Student: The target is a DUF6314 domain-containing protein from Rhodobacterales.

Target sequence: MTAPITDRTCREAPRLRDFEGDWTLSRKIEDRRARLSGRLDGTARWQPAEGGLRMGEAGLLRFGAAAPIRAERGALWMQDGPDIRVHFEDGRFFHLIAPRAGRAGAVHECAPDRYEVTYDFRDWPRWSALWTVTGPRKDYVMRSDYAPGERPARNEKGAP

Starting binder: MKYIIRAELLDPEGEVLKTLEFDSDDDTLDEEIAEKIRAELKKDGVEVALPPLKLDEEVIGVVFQPVSGSPENEGRKLRIRAIYKPQ

Predicted starting complex, target first:
């Protein structure tokens, strides 16, 4: 197998601080059980918090022709050596992001449901997370694509 | 049941005015629970559209629906989530 040409463009292991700031978020959901496709367009922000960064996502979620609804998700991200530990906002452990060759995979068990994630950082600063969720009443895939957000107007970027 | 479906009526500042909770076998808002939420809120003059929703807190998070029914509901919204019960 020929090794990929990753040294030209890809960062092997982003560190926690590399996520700080604003991101655009485009999300696609395929619900195989309900046979519906969904989308969320929105933003995400990682900002300083005790012990790491607090991640907040918000956007407009739409399935089929239904009216969009606002959805929000949060998490706590902490540097753990070369890895990043992800917790729910209430402090429960969620999963570990341990990159190898610009990608990371993890599984979160919430029996009888199983949440598998694959992160892809090879096009940093654009990156993605692919969730596969399975269980007796769940069968869906969710892909989230992140790109750096535009900074606010000049006076927020510089000195007053 | 594995989850609690929690619906919270919020004022415009995000303070909780009313909380409804229902046991559920999963973290999806099905029509039976949606009908119960609509019926309970209607008692207070609050109307809300509740289409089928995925409330998978682990990856989708919480959702917000605007409410209607009377002028005092302007700016209010219903925050809906599924809460995994600790074992």
């Amino acid at each position: 197998m020929t090794a990929p040409i990753t040294d030209r463009t890809c960062r092997e292991a982003p560190r926690l601080r590399d996520f700080e700031g604003d991101w655009t978020l485009s999300r696609k959901i395929e619900d195989r059980r309900a046979r519906l496709s969904g989308r969320l367009d929105g933003t995400a922000r990682w900002q300083p918090a005790e012990g790491g960064l607090r991640m907040g996502e918000a956007g407009l979620l739409r399935f089929g022709a239904a009216a969009p609804i606002r959805a929000e998700r949060g998490a706590l991200w902490m540097q753990d050596g070369p890895d990043i530990r992800v917790h729910f906002e209430d402090g429960r452990f969620f999963h570990l992001i341990a990159p190898r060759a610009g990608r990371a995979g993890a599984v979160h068990e919430c029996a009888p449901d199983r949440y598998e994630v694959t992160y892809d950082f090879r096009d940093w600063p654009r990156w993605s997370a692919l969730w596969t969720v399975t269980g007796p009443r769940k069968d869906y895939v969710m892909r989230s694509d992140y790109a750096p957000g535009e900074r606010p107007a000049r006076n927020e970027k510089g000195a007053p | 049941m594995k989850y609690i479906i929690r619906a919270e009526l919020l004022d415009p500042e995000g303070e909780v005015l009313k909380t409804l909770e229902f046991d559920s076998d999963d973290d999806t808002l099905d029509e039976e629970i949606a009908e119960k939420i609509r019926a309970e809120l209607k008692k207070d003059g609050v109307e809300v559209a509740l289409p089928p929703l995925k409330l998978d807190e682990e990856v989708i998070g919480v959702v917000f629906q605007p409410v209607s029914g009377s002028p005092e509901n302007e700016g209010r919204k219903l925050r809906i989530r599924a809460i995994y019960k600790p074992q």

All structures and binding effects here are computed, not measured. What does the binder substitution E58L do?

Tutor: Computed binding goes up, making this the baseline. Both side chains at this loop position rest against the target's F88, F94 and Y115. Leucine probably suits that aromatic patch because it brings no charge to bury.

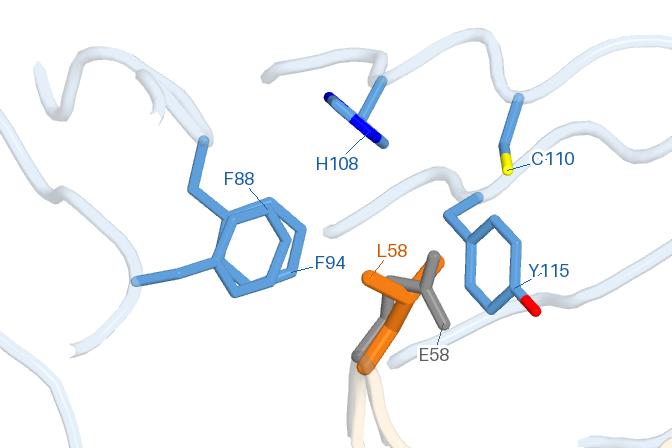
E58L beside target F88, F94, H108, C110 and Y115, with the old side chain gray, the new orange and target residues blue. Throughout, dashed lines are the polar contacts of just the one model drawn; the discussion ignores those that don't recur across predictions.

Student: What about D56Y, L58E and F64D together?

Tutor: They are computed to be strongly unfavorable. In the binder's loop, Y56 reaches target I29, D31 and F63 but gives up aspartate's salt bridge to K138, while E58 leaves the aromatic patch for target R92. On the binder's third strand, D64 puts negative charge near target E72. Any of these could contribute.

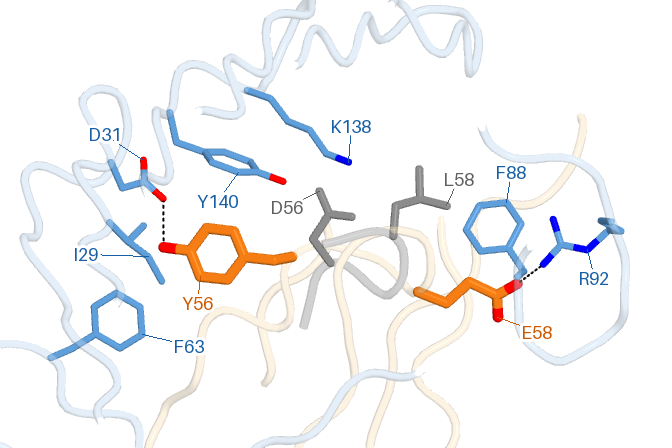
D56Y and L58E with target I29, D31, F63, F88, R92, K138 and Y140.

Student: And T28I, A49E and V62T?

Tutor: Computed binding goes up, and all three join the baseline. Loop residue I28 lies against target R137 and K138, where threonine had no lasting contact. Loop position 49 makes no stable contact either way, and strand position 62 keeps its backbone hydrogen bond to target E72. The added packing is a plausible cause, but this step doesn't isolate it.

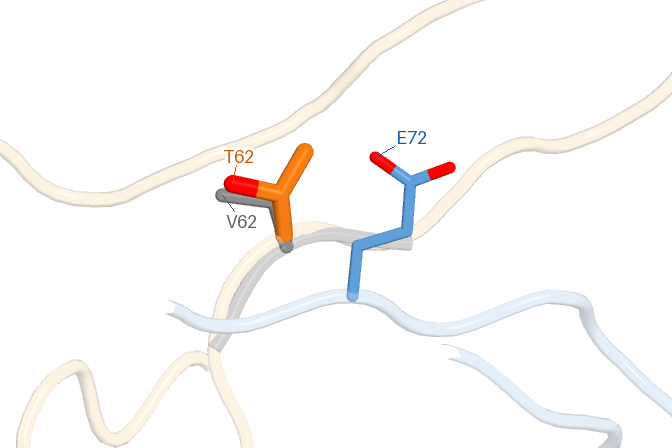
V62T beside target E72.

Student: How do I60M, F64N and Y84W fare?

Tutor: Computed binding goes down sharply. Loop residue M60 gains packing against target L61 and I69, but N64 loses phenylalanine's packing against target R70 and E72, along with the backbone bond to R70. On the binder's fourth strand, W84 loses tyrosine's contact with target C110. The blame can't be apportioned.

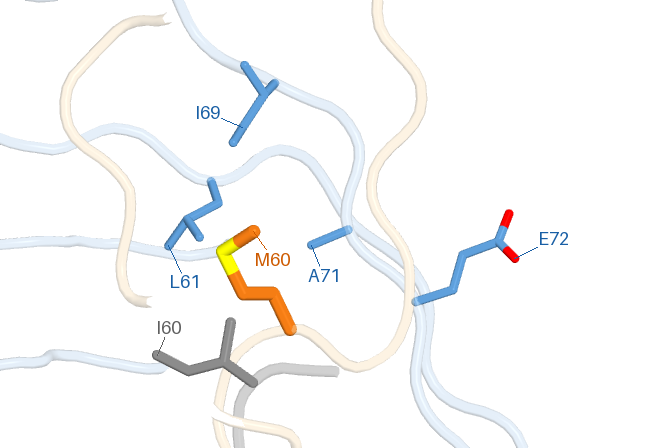
I60M with target L61, I69, A71 and E72.

Student: What happens with L58P?

Tutor: It is computed to be favorable and is carried forward. Proline keeps the contacts with target F88, F94 and Y115 and the backbone hydrogen bond to R73, losing only H108. Contacts don't explain the gain; perhaps the rigid ring holds the loop in a suitable shape.

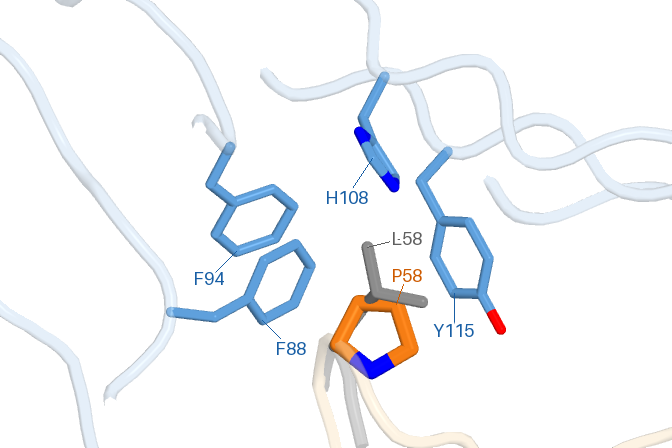
L58P with target F88, F94, H108 and Y115.

Student: What does D27E do?

Tutor: Computed binding goes down a long way. This loop position keeps its salt bridge to target K138, but binder K2 loses its hydrogen bonds to the backbone of target C110 and A111, and binder I28 leaves target R137. The longer side chain may nudge its neighbors out of place.

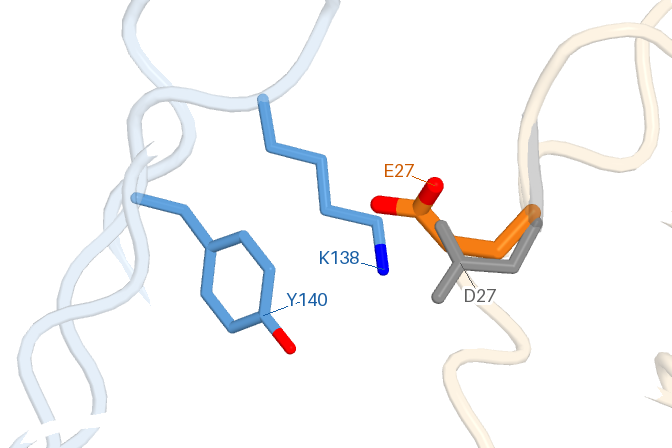
D27E near target K138 and Y140, with the old binder superimposed on the new pose.

Student: How about I28T, I60L and T62V?

Tutor: That set is computed to be unfavorable. T28 gives up the packing against target R137 and K138, L60 only grazes the target as isoleucine did, and V62 retains the backbone bond to target E72. This fits a useful role for I28, though the substitutions come together and binder K2's hydrogen bonds also disappear.

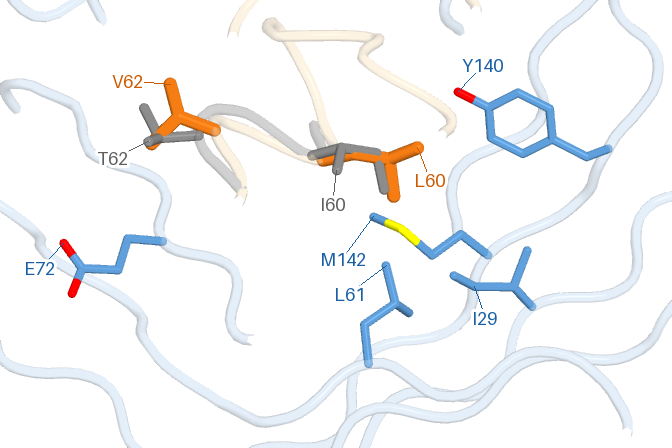
I60L and T62V with target I29, L61, E72, Y140 and M142.

Student: And K2R?

Tutor: Computed binding goes down steeply. Lysine, on the binder's first strand, hydrogen-bonds to the backbone of target C110 and A111, whereas arginine finds no stable partner. The salt bridges from binder D26 and D27 to target R137 and K138 go too. Positive charge alone is apparently insufficient here.

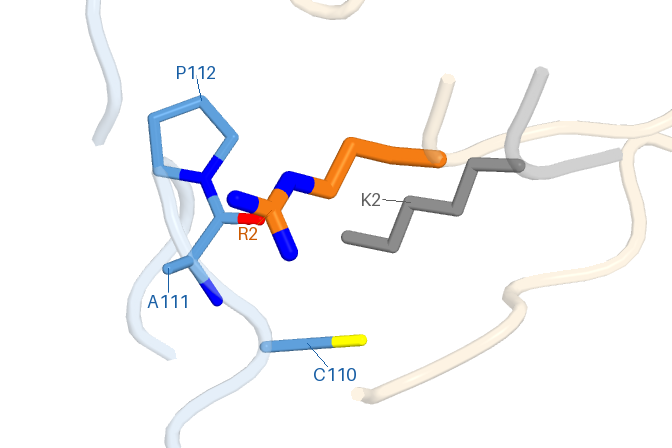
K2R with target C110, A111 and P112.

Student: What comes of K2I, D56N and V59L?

Tutor: Together they are computed to be unfavorable. Isoleucine cannot supply lysine's side-chain hydrogen bonds. N56 hydrogen-bonds to target K138 and Y140 but lacks the charge for a salt bridge. Loop residue L59 keeps valine's contacts with target Y115, W131, Y140 and M142, so the polar losses seem the likelier cause.

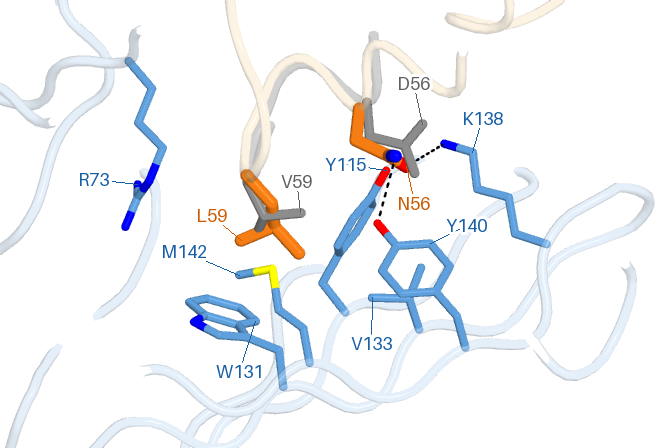
V59L and D56N with target R73, Y115, W131, V133, K138, Y140 and M142.

Student: What about F64W?

Tutor: Computed binding is essentially unchanged, so the baseline keeps F64. Tryptophan preserves the backbone bond and packing with target R70 and adds a hydrogen bond to E72. Contacts elsewhere are both gained and lost, and may balance out.

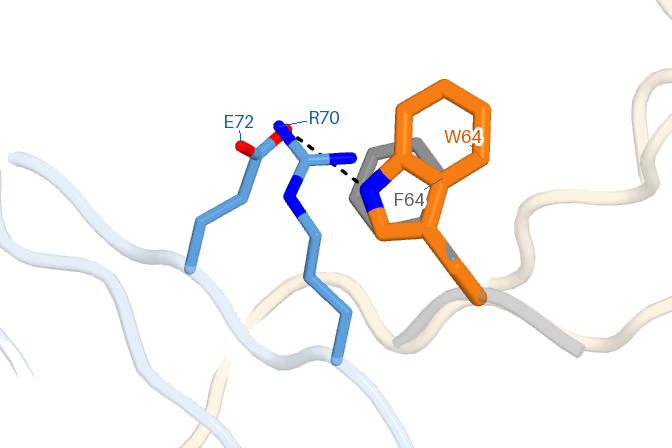
F64W beside target R70 and E72.

Student: How does I60V turn out?

Tutor: It is computed to be highly unfavorable. Both residues only brush the target, so their own contacts explain little. Binder P58 loses its backbone bond to target R73, and binder V59 its contact with target Y140, suggesting that isoleucine supports the loop's shape.

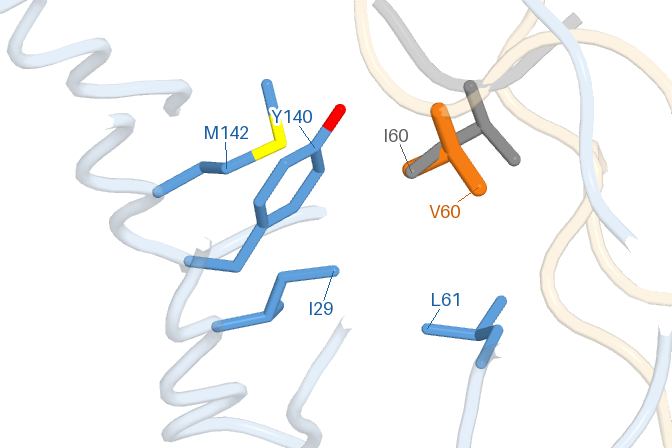
I60V with target I29, L61, Y140 and M142.

Student: And D27Y?

Tutor: Computed binding goes down markedly. Tyrosine hydrogen-bonds to target D31 and lies against K138 and Y140, but forfeits the salt bridge. As with D27E, binder K2's hydrogen bonds and I28's contact with target R137 vanish, so a larger residue may disturb this region whatever its charge.

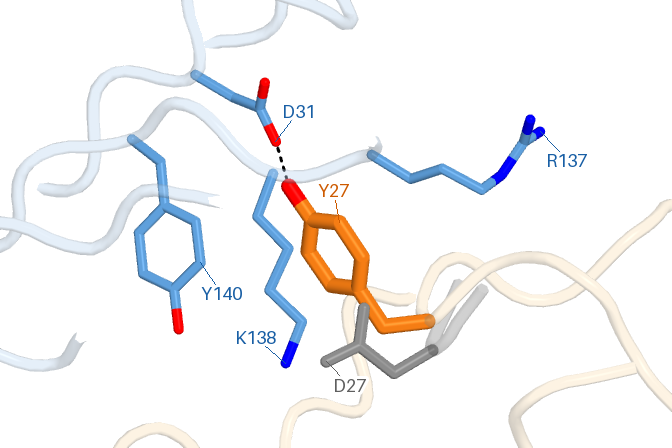
D27Y near target D31, R137, K138 and Y140, with the old binder superimposed on the new pose.

Student: What do K2L, I28H and D56N do?

Tutor: This step is computed to be very unfavorable. None of the new residues holds a lasting target contact, and the binder shifts position. Weakening its hold near target C110 and K138 simultaneously may let it slide, though no single substitution can be blamed.

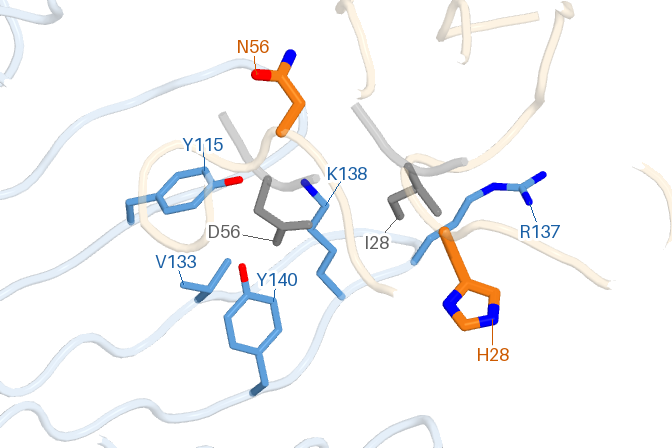
D56N and I28H with target Y115, V133, R137, K138 and Y140.

Student: What is the effect of V63E?

Tutor: Computed binding goes down greatly. Either residue on the binder's third strand touches target I69, so no lost contact accounts for it. The likely cost is stripping water from a carboxylate beside a nonpolar side chain.

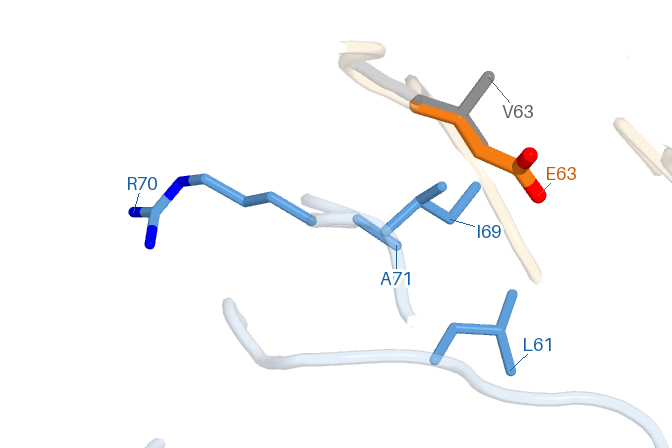
V63E with target L61, I69, R70 and A71.

Student: And K2M?

Tutor: It is computed to be unfavorable. Methionine has a similar shape to lysine but no amino group, and merely skims target A111. The missing hydrogen bonds to the target's backbone probably explain the decline.

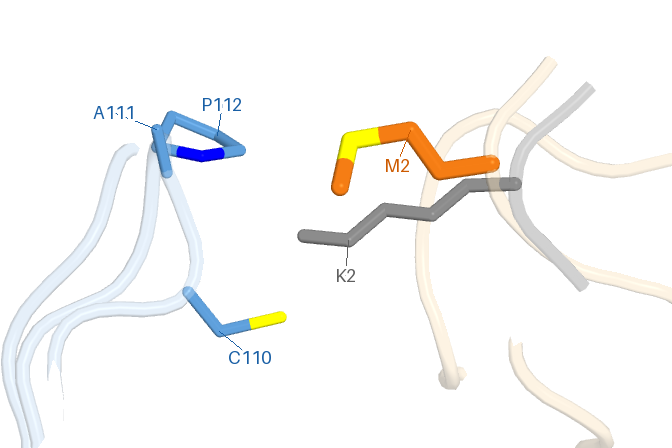
K2M with target C110, A111 and P112.

Student: Which design comes out best overall?

Tutor: The baseline reached with L58P, which differs from the start by T28I, A49E, E58P and V62T. Its computed binding is far above the starting binder's, and its interface is predicted with confidence.

Final binder: MKYIIRAELLDPEGEVLKTLEFDSDDDILDEEIAEKIRAELKKDGVEVELPPLKLDEPVIGTVFQPVSGSPENEGRKLRIRAIYKPQ

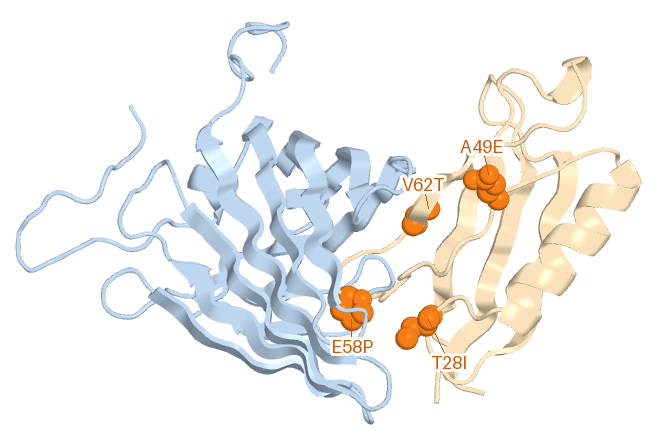
The final complex, with the target pale blue, the binder pale orange and side chains that differ from the start as orange spheres.

Student: So what does this target want from a binder?

Tutor: The predictions favor a loop with a nonpolar center. At binder position 58, against target F88, F94 and Y115, proline does better than leucine, and leucine better than glutamate. Binder V59 sits by target W131 and M142, and I60 is worth keeping despite its light contact.

Next to that loop, binder positions 62 and 64 pair with the backbone of target E72 and R70. The predictions favor nonpolar valine at 63 and an aromatic ring at 64, either phenylalanine or tryptophan.

Around these, they favor binder K2 for the backbone of target C110 and A111, aspartates at binder 27 and 56 for target K138, and probably I28 against target R137 and K138. The evidence for 28 and 56 comes only from combined substitutions.

Avoid acids against the nonpolar patches and larger residues at 27. Don't assume that similar side chains are interchangeable, either: K2R, D27E and I60V each send computed binding far down.